# Side-chain preferences of a minibinder against the atragin peptidase domain

A methionine lies on a helix in the peptidase M12B domain of atragin, a zinc metalloproteinase-disintegrin-like protein from Naja atra, with a tyrosine and several arginines nearby. A 94-residue minibinder faces this site with its second and third helices.

Target sequence: KYIEFYVVVDNIMYRHYKRDQPVIKRKVYEMINTMNMIYRRLNFHIALIGLEIWSNINEINVQSDVRATLNLFGEWREKKLLPRKRNDNAQLLTGIDFNGTPVGLAYIGSICNPKTSAAVVQDYSSRTRMVAITMAHEMGHNLGMNHDRGFCTCGFNKCVMSTRRTKPAYQFSSCSVREHQRYLLRDRPQCILNKP

Starting binder sequence: NLFDEADLSKYLIYSAGGFKAYKLVTDDYVTFIRIDPKGKVTVKKFPRDSSDEELEAFIDSLDDIIDDNPGLSDEELDMYDAVQNEVDDFINNR

Folding the sequences together gives this model.
């Protein structure tokens, strides 16, 4: 299964890296590689089909309220991005510091939907793989996964859909896998099932 | 032996602050080499067909070093990140 993935880097993140586009592009490519390593066991291949940097001004009102930012990004994807560039899923990487503890937010069970196949992720760590794991976690929500509970473990390691972030996590729990499989049977999202 | 005849500079994946790392791929093996500023060499070698689980355990071992040593310099942390990114790339592209 392929996911045609679009990434937007906001102006705040752009300025954070001193407007150095090669550095930002390299970091994003590294994030995609880590996401692909994580998603291999689900037989997904994530193809970065576009990387957009808002180098002049943000095209939405990116704000510290993560829910508001996600809503605006989803609207922008539906109304501004999809008409000019087809994609299955899009994420906004932002340099803003979201209020409270969240470093990202996504709609659940929403892959292929014009507005809601979307997530927002804060570039909160200089370690690119930490941000990549957050991106994988938010994509997991779009793919029908909830946060892991109780018995949902990955042996001694943390799982991607765990709510605790003290150590990097590279594996989905059996709970995540089962929830994802149920989502595919229920919603049958055609954009990731119809490949050339 | 490939190490006896190779120019290691073309296998370099990281160099800063006296830390160096290399990734060498032969027909039979992939080898990751780290060298610290004091010249201590750490070598981790895998068959080309090593399981994803074995390669992921190597990634985890580097995460464990980072977690166990919270005072590491930025250069050492960046070296571990570079090695982990090259393991990701090897897993994804073999």
């Amino acid at each position: 299964k392929y996911i045609e993935f679009y990434v937007v880097v906001d102006n705040i993140m752009y300025r954070h890296y001193k407007r150095d586009q090669p550095v930002i592009k390299r970091k994003v490519y590294e994030m995609i590689n880590t996401m692909n390593m994580i998603y291999r066991r689900l037989n997904f291949h994530i193809a970065l089909i576009g990387l957009e940097i808002w180098s002049n001004i943000n095209e939405i009102n990116v704000q510290s309220d993560v829910r508001a930012t996600l809503n605006l990004f989803g609207e922008w994807r539906e109304k501004k991005l999809l008409p000019r560039k087809r994609n299955d899923n899009a994420q906004l990487l932002t340099g803003i510091d979201f209020n409270g503890t969240p470093v990202g937010l996504a709609y659940i069970g929403s892959i292929c939907n014009p507005k809601t196949s979307a997530a927002v992720v804060q570039d909160y760590s200089s370690r690119t793989r930490m941000v990549a794991i957050t991106m994988a976690h938010e994509m997991g929500h779009n793919l029908g996964m909830n946060h892991d509970r109780g018995f949902c473990t990955c042996g001694f390691n943390k799982c991607v859909m765990s709510t605790r972030r003290t150590k990097p996590a590279y594996q989905f729990s059996s709970c995540s896998v089962r929830e994802h499989q149920r989502y595919l049977l229920r919603d049958r999202p055609q954009c990731i099932l119809n490949k050339p | 032996n490939l190490f006896d005849e190779a120019d290691l500079s073309k296998y370099l994946i990281y160099s800063a602050g006296g830390f160096k790392a290399y990734k060498l791929v032969t027909d039979d093996y992939v080898t990751f080499i780290r060298i610290d500023p004091k010249g201590k060499v750490t070598v981790k070698k895998f068959p080309r067909d090593s399981s994803d689980e074995e390669l992921e355990a190597f990634i985890d071992s580097l995460d464990d070093i980072i977690d166990d040593n919270p005072g590491l310099s930025d250069e050492e942390l960046d070296m571990y990140d570079a090695v982990q990114n090259e393991v990701d790339d090897f897993i994804n592209n073999r």

All structures and outcomes described here are computed predictions, plausible but not verified by measurement. Each design applies one or two swaps to the running best, initially the starting binder, and is compared with it. Swapped positions always belong to the binder.

## Helix 3 and the target surface around Met37

The first design swaps aspartate 88 to isoleucine, and the interface with the target is predicted to become stronger. Binder Asp88 rests against target Asn33, Thr34 and Met37, with a hydrogen bond to Thr34 and a salt bridge to target Arg129. Isoleucine gives up both polar links but keeps the packing. Elsewhere, binder Ile59 reaches target Met37, and binder Asp67 and Asp81 pair with target Arg127 and Arg129, respectively. Burying a carboxylate beside a methionine probably costs more than its polar links repay. This design becomes the running best.

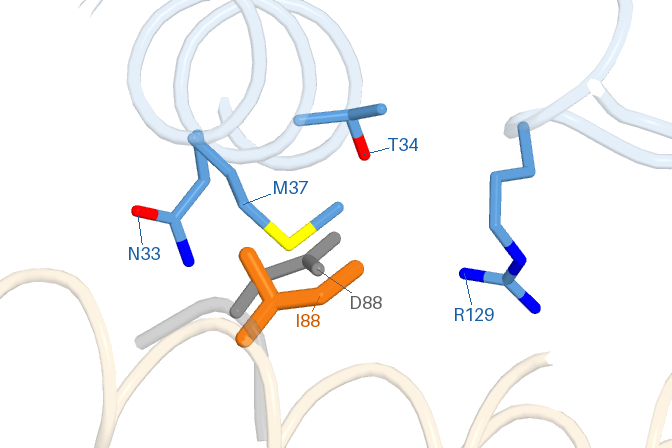
Aspartate 88 to isoleucine, with the old side chain in gray, the new one in orange, and target Asn33, Thr34, Met37 and Arg129 in blue. These views use one predicted model apiece and draw its polar contacts as dashes; the discussion ignores those that don't recur across predictions.

The next design combines aspartate 64 to tryptophan with asparagine 92 to leucine. According to the structural model, the pair greatly decreases binding to the target. In the running best, Asp64 on helix 2 forms a salt bridge with target Lys167. Binder Asn92 on helix 3 hydrogen-bonds to the backbone of target Asn33 and Met37 and lies against target Asn36 and Met37. Neither replacement can reproduce the polar links it displaces, and the binder is no longer placed reliably. The share of each swap in the loss is unresolved.

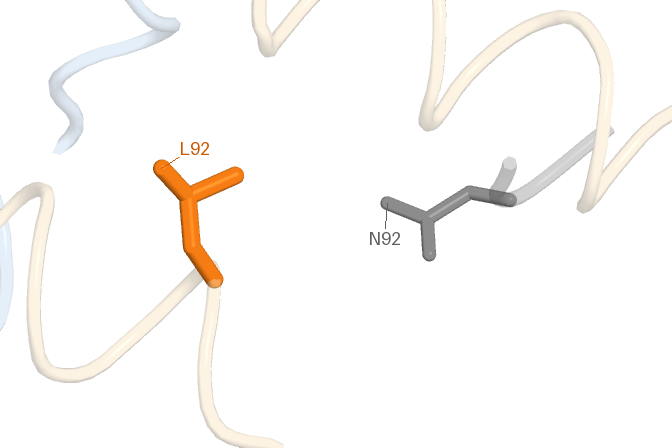
Asparagine 92 to leucine, with the old binder superimposed on the new pose.

If asparagine 92 to aspartate is introduced alone, the predicted verdict for binding is severe impairment. The two side chains are almost identical in shape, but aspartate is charged and cannot donate a hydrogen bond to a backbone carbonyl. Losing the amide's links to the target backbone is thus a plausible cause, although the new complex is too uncertain for its contacts to be read.

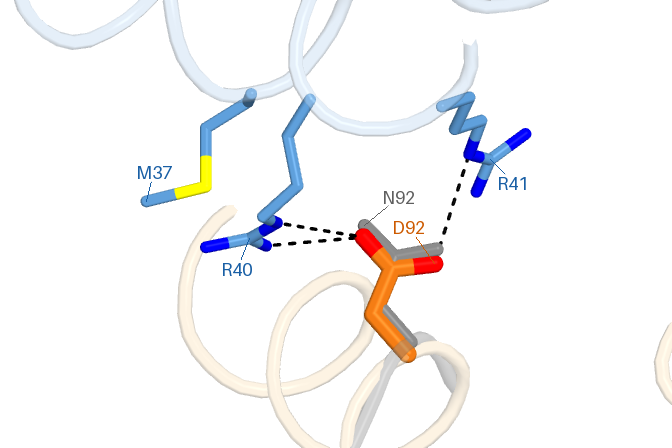
Asparagine 92 to aspartate, with the old binder overlaid on the new pose and target Met37, Arg40 and Arg41 shown.

Under isoleucine 88 to tryptophan, computed affinity for the target goes down sharply. Binder Ile88 fits against target Asn33, Thr34 and Met37, whereas the tryptophan design finds no dependable docking arrangement. The indole ring is probably too large for the space between the binder and target helices.

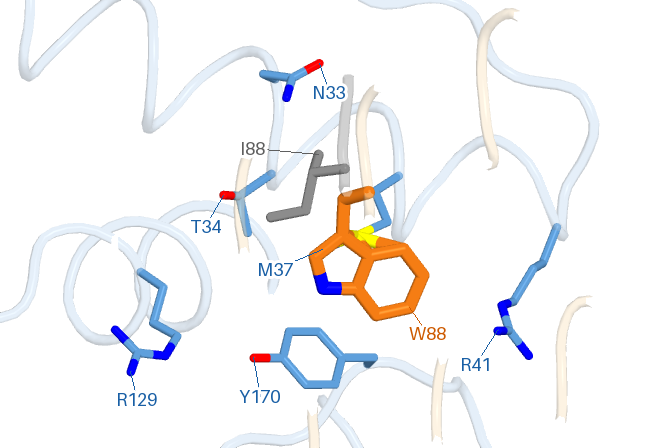
Isoleucine 88 to tryptophan, shown with target Asn33, Thr34, Met37, Arg41, Arg129 and Tyr170.

A design carrying both glutamine 84 to tyrosine and asparagine 85 to tyrosine is expected to bind far more weakly than the running best. Both original amides hydrogen-bond to target Arg129, and binder Asn85 also bonds to target Glu30. With the tyrosines present, the binder's position becomes uncertain. Two adjacent rings may crowd this part of the interface, but neither swap can be blamed individually.

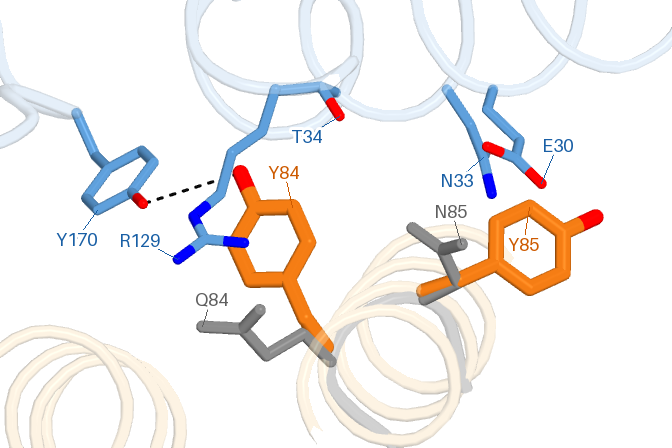
Glutamine 84 to tyrosine and asparagine 85 to tyrosine, with target Glu30, Asn33, Thr34, Arg129 and Tyr170.

Under isoleucine 88 to leucine, the modelled interface becomes much weaker. Leucine matches isoleucine in size and is similarly hydrophobic, but it branches one carbon farther from the backbone. No trustworthy complex emerges to show what happens to the packing against target Asn33, Thr34 and Met37. The result suggests that shape matters here and that nonpolar character alone is insufficient.

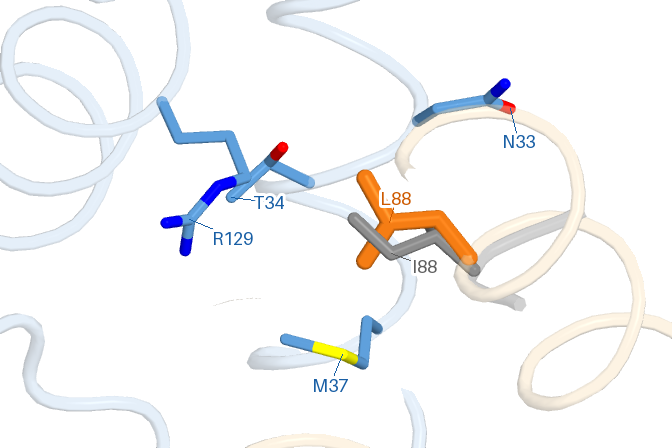
Isoleucine 88 to leucine, with target Asn33, Thr34, Met37 and Arg129.

Another design joins isoleucine 88 to leucine with asparagine 92 to aspartate. According to the structural model, this greatly decreases binding. Both original side chains touch target Asn33 and Met37, and without them the binding mode is again undefined. Each swap is unfavorable alone, and neither compensates for the other. The running best keeps Ile88 and Asn92.

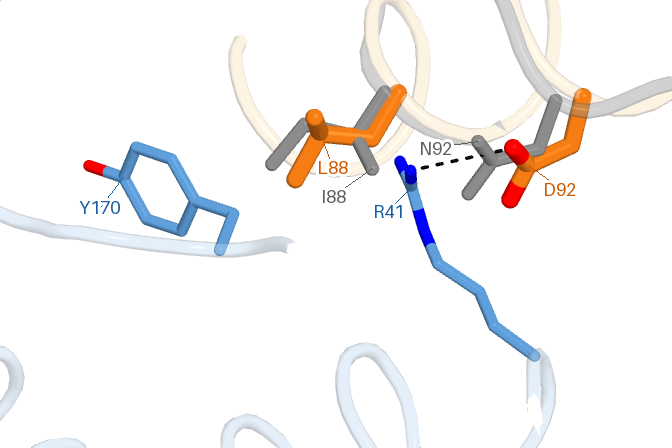
Isoleucine 88 to leucine and asparagine 92 to aspartate, with the old binder superimposed on the new pose and target Arg41 and Tyr170 drawn.

## Helix 2 beside target Tyr170 and Arg40

If isoleucine 59 to phenylalanine is introduced, the expected result is a large impairment of binding. Binder Ile59 touches both Met37 on the target helix and Tyr170 on a neighboring target loop. A longer, rigid aromatic side chain may not fit between them, though the phenylalanine design is not positioned with enough certainty to confirm a clash.

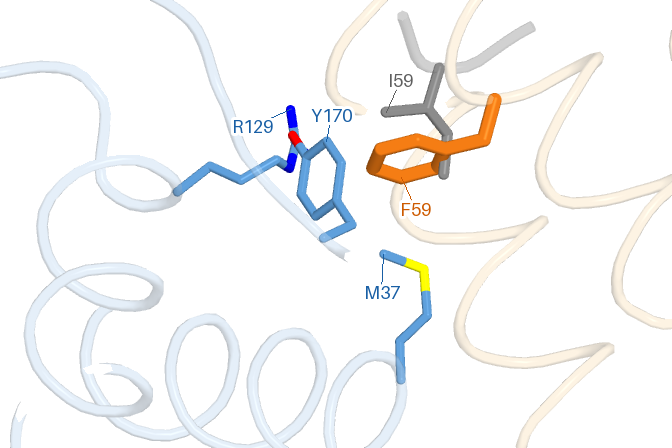
Isoleucine 59 to phenylalanine, with target Met37, Arg129 and Tyr170.

Under aspartate 52 to tryptophan, predicted affinity holds about steady. A salt bridge with target Arg40 gives way to packing against target Arg41 and Gln171. Nearby, binder Glu56 loses its salt bridge with Arg41 and settles against target Tyr170 and Gln171, while binder Asn92 loses some of its contacts. New packing seems roughly to offset the lost interactions, and the swap is not carried forward.

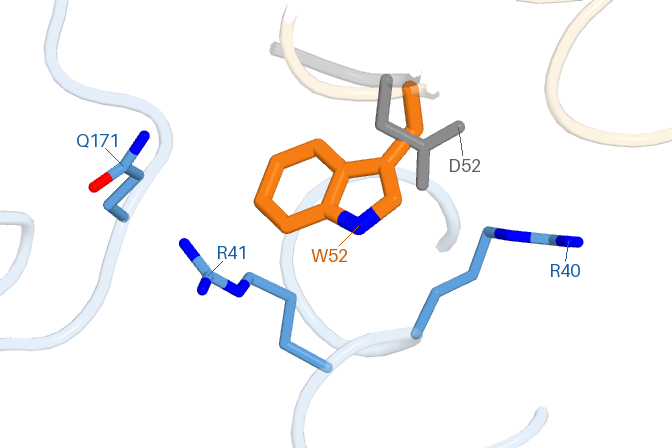
Aspartate 52 to tryptophan, with target Arg40, Arg41 and Gln171.

## The patch at target Arg127 and Arg129

With glutamine 84 to aspartate, the binder is predicted to bind about as strongly as the running best. This helix 3 position stays against target Arg129, and its hydrogen bond becomes a salt bridge. Binder Asp63 and Asp81 also gain salt bridges, to target Arg129 and Arg127 respectively. The extra attraction may be cancelled by the cost of stripping water from another carboxylate in an already acidic region of the binder. The running best is unchanged.

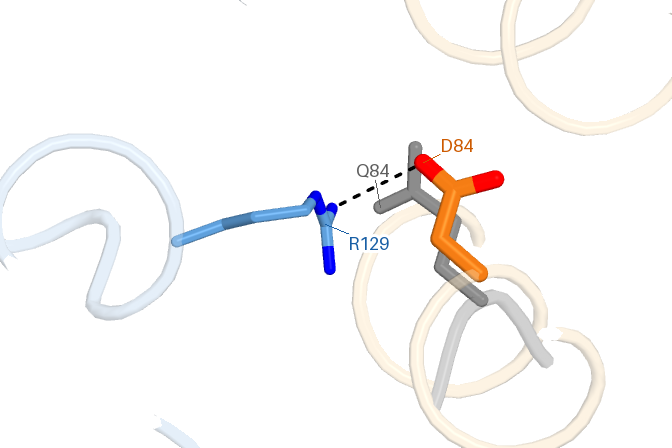
Glutamine 84 to aspartate, with target Arg129.

Under glutamine 84 to valine, the computed interface becomes stronger. Valine loses the hydrogen bond to target Arg129 but still leans on that residue. Binder Asn85 also releases Arg129, binder Asp63 gains a salt bridge to it, and binder Asp81 no longer sits close to the like-charged target Glu30. Those last two changes also occur with aspartate at position 84, so they are unlikely to explain the gain alone. A compact nonpolar group probably suits the aliphatic stem of the arginine while neighboring acids satisfy its charge. Val84 joins Ile88 in the running best.

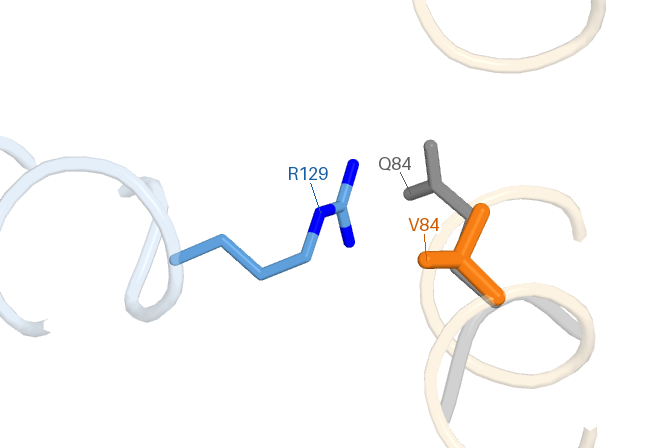
Glutamine 84 to valine, with target Arg129.

According to the structural model, isoleucine 66 to tryptophan decreases binding to the target. Binder Ile66, on helix 2, only grazes target Arg127 and Arg129. Tryptophan makes fuller contact with Arg127, but binder Asn85 loses its hydrogen bond to target Glu30, and binder Ile88 loses contact with target Thr34. The added bulk may shift helix 3 out of its preferred seat. The running best retains Ile66.

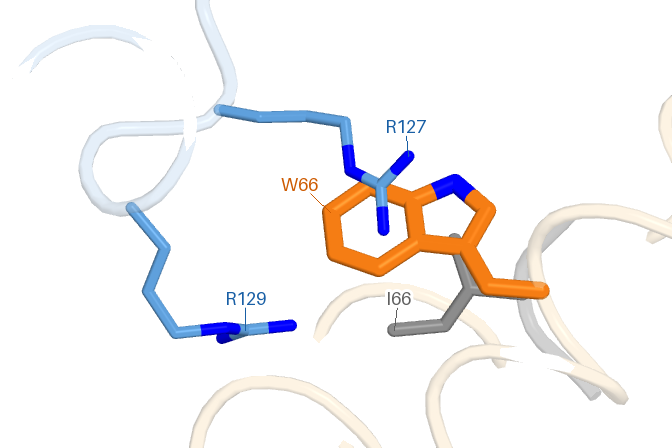
Isoleucine 66 to tryptophan, with target Arg127 and Arg129.

## Helix 2 between target Arg41 and Asn157

If glutamate 56 to histidine is introduced, the modelled verdict for binding is essentially no change. Binder Glu56 forms a salt bridge with target Arg41, whereas histidine lies against target Met37. The hydrogen bond from binder Asn85 to target Glu30 disappears, as does the contact of binder Asp67 with target Lys167. The trade appears even, and the swap is not retained.

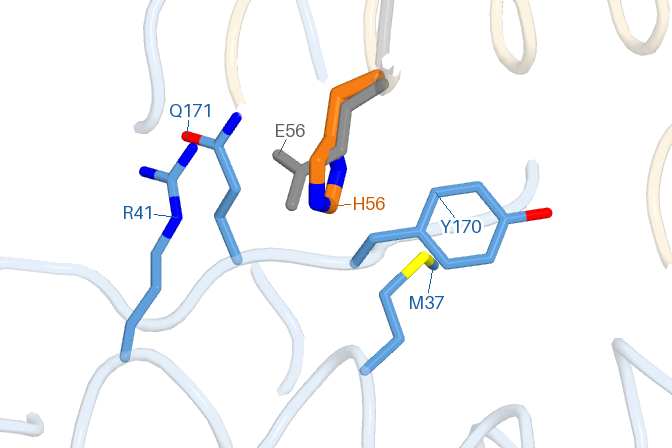
Glutamate 56 to histidine, with target Met37, Arg41, Tyr170 and Gln171.

Under glutamate 56 to isoleucine together with aspartate 60 to methionine, predicted affinity goes up. Binder Ile56 abandons the salt bridge with target Arg41 and nestles against target Met37 and Tyr170. One helical turn away, binder Asp60 scarcely reaches target Asn157 and Tyr170, while methionine rests on both. Together the swaps probably extend the nonpolar surface around binder Ile59 and cover the target tyrosine more fully. Their separate contributions are unknown, and both enter the running best.

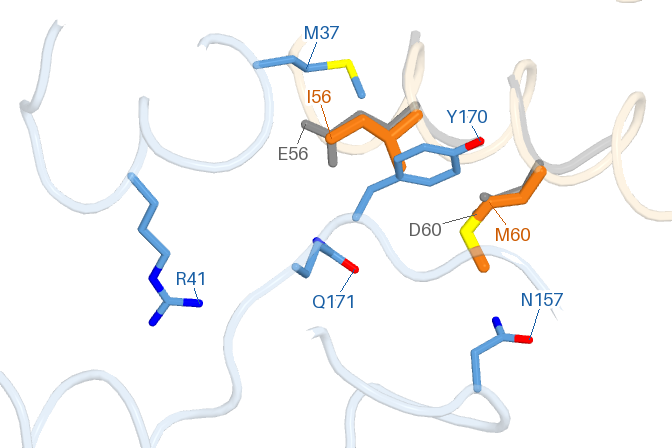
Glutamate 56 to isoleucine and aspartate 60 to methionine, with target Met37, Arg41, Asn157, Tyr170 and Gln171.

## The end of helix 3 and a binder loop

With asparagine 92 to serine, the binder is expected to bind far more weakly than the running best. Serine preserves the hydrogen bonds to the backbone of target Asn33 and Met37, but it loses asparagine's packing against target Asn36 and Met37. Binder Ile56 also exchanges its contact with Met37 for one with target Gln171, and a new backbone hydrogen bond between binder Arg94 and target Arg40 does not make up the difference. Position 92 apparently needs to fill space as well as form hydrogen bonds, and asparagine stays.

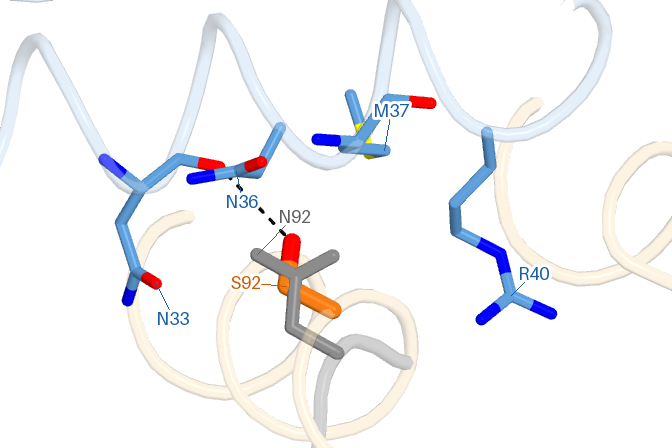
Asparagine 92 to serine, with target Asn33, Asn36, Met37 and Arg40.

Under lysine 38 to aspartate, the interface is predicted to become neither appreciably stronger nor weaker. The position lies in a binder loop, and neither side chain makes lasting contact with the target, which probably explains why the charge reversal matters little. Binder Glu53 gains a contact with target Arg41 without evident benefit. The swap is not adopted.

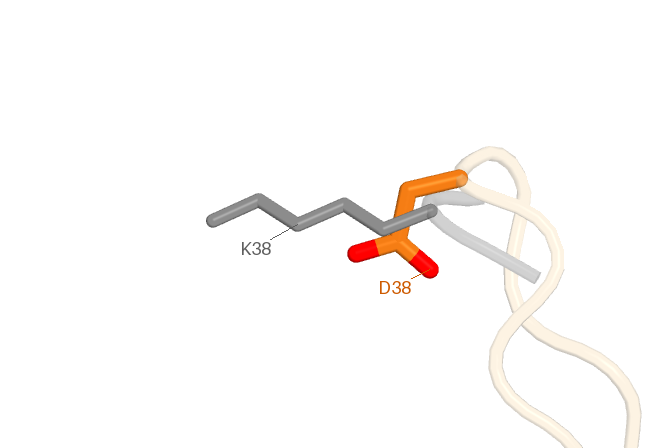
Close-up of lysine 38 to aspartate in the binder.

## The assembled interface

The best design overall carries aspartate 88 to isoleucine, glutamine 84 to valine, glutamate 56 to isoleucine and aspartate 60 to methionine. It is predicted to bind far better than the starting binder, and its interface is modelled with confidence.

Final binder sequence: NLFDEADLSKYLIYSAGGFKAYKLVTDDYVTFIRIDPKGKVTVKKFPRDSSDEELIAFIMSLDDIIDDNPGLSDEELDMYDAVVNEVIDFINNR

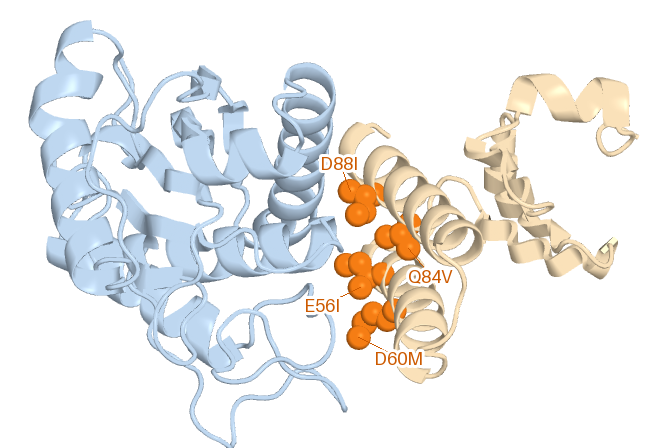
The whole final complex, with the target in pale blue, the binder in pale orange and the side chains that differ from the start as orange spheres.

The predictions favor a closely fitted nonpolar center over target Met37 and Tyr170. Binder Ile88 and Ile59 supply it, and the pair Ile56 and Met60 extends it toward target Asn157. At binder position 84, a small nonpolar side chain against target Arg129 is preferred to an amide or an acid. At binder position 92 the preference is for asparagine, which both bonds to the target backbone and lies against target Asn36 and Met37.

Around this center, the favored design keeps an acidic rim. Binder Asp63, Asp67 and Asp81 engage the target's Arg127 and Arg129 patch, binder Asp64 pairs with target Lys167, and binder Asp52 pairs with target Arg40, although that position also tolerates tryptophan.

The predictions argue against large aromatic side chains at binder positions 59, 66 and 88, and against paired tyrosines at 84 and 85. They also disfavor seemingly conservative swaps at the center, namely leucine at 88 and aspartate or serine at 92, where exact shape and hydrogen-bonding pattern appear to matter more than general chemical resemblance.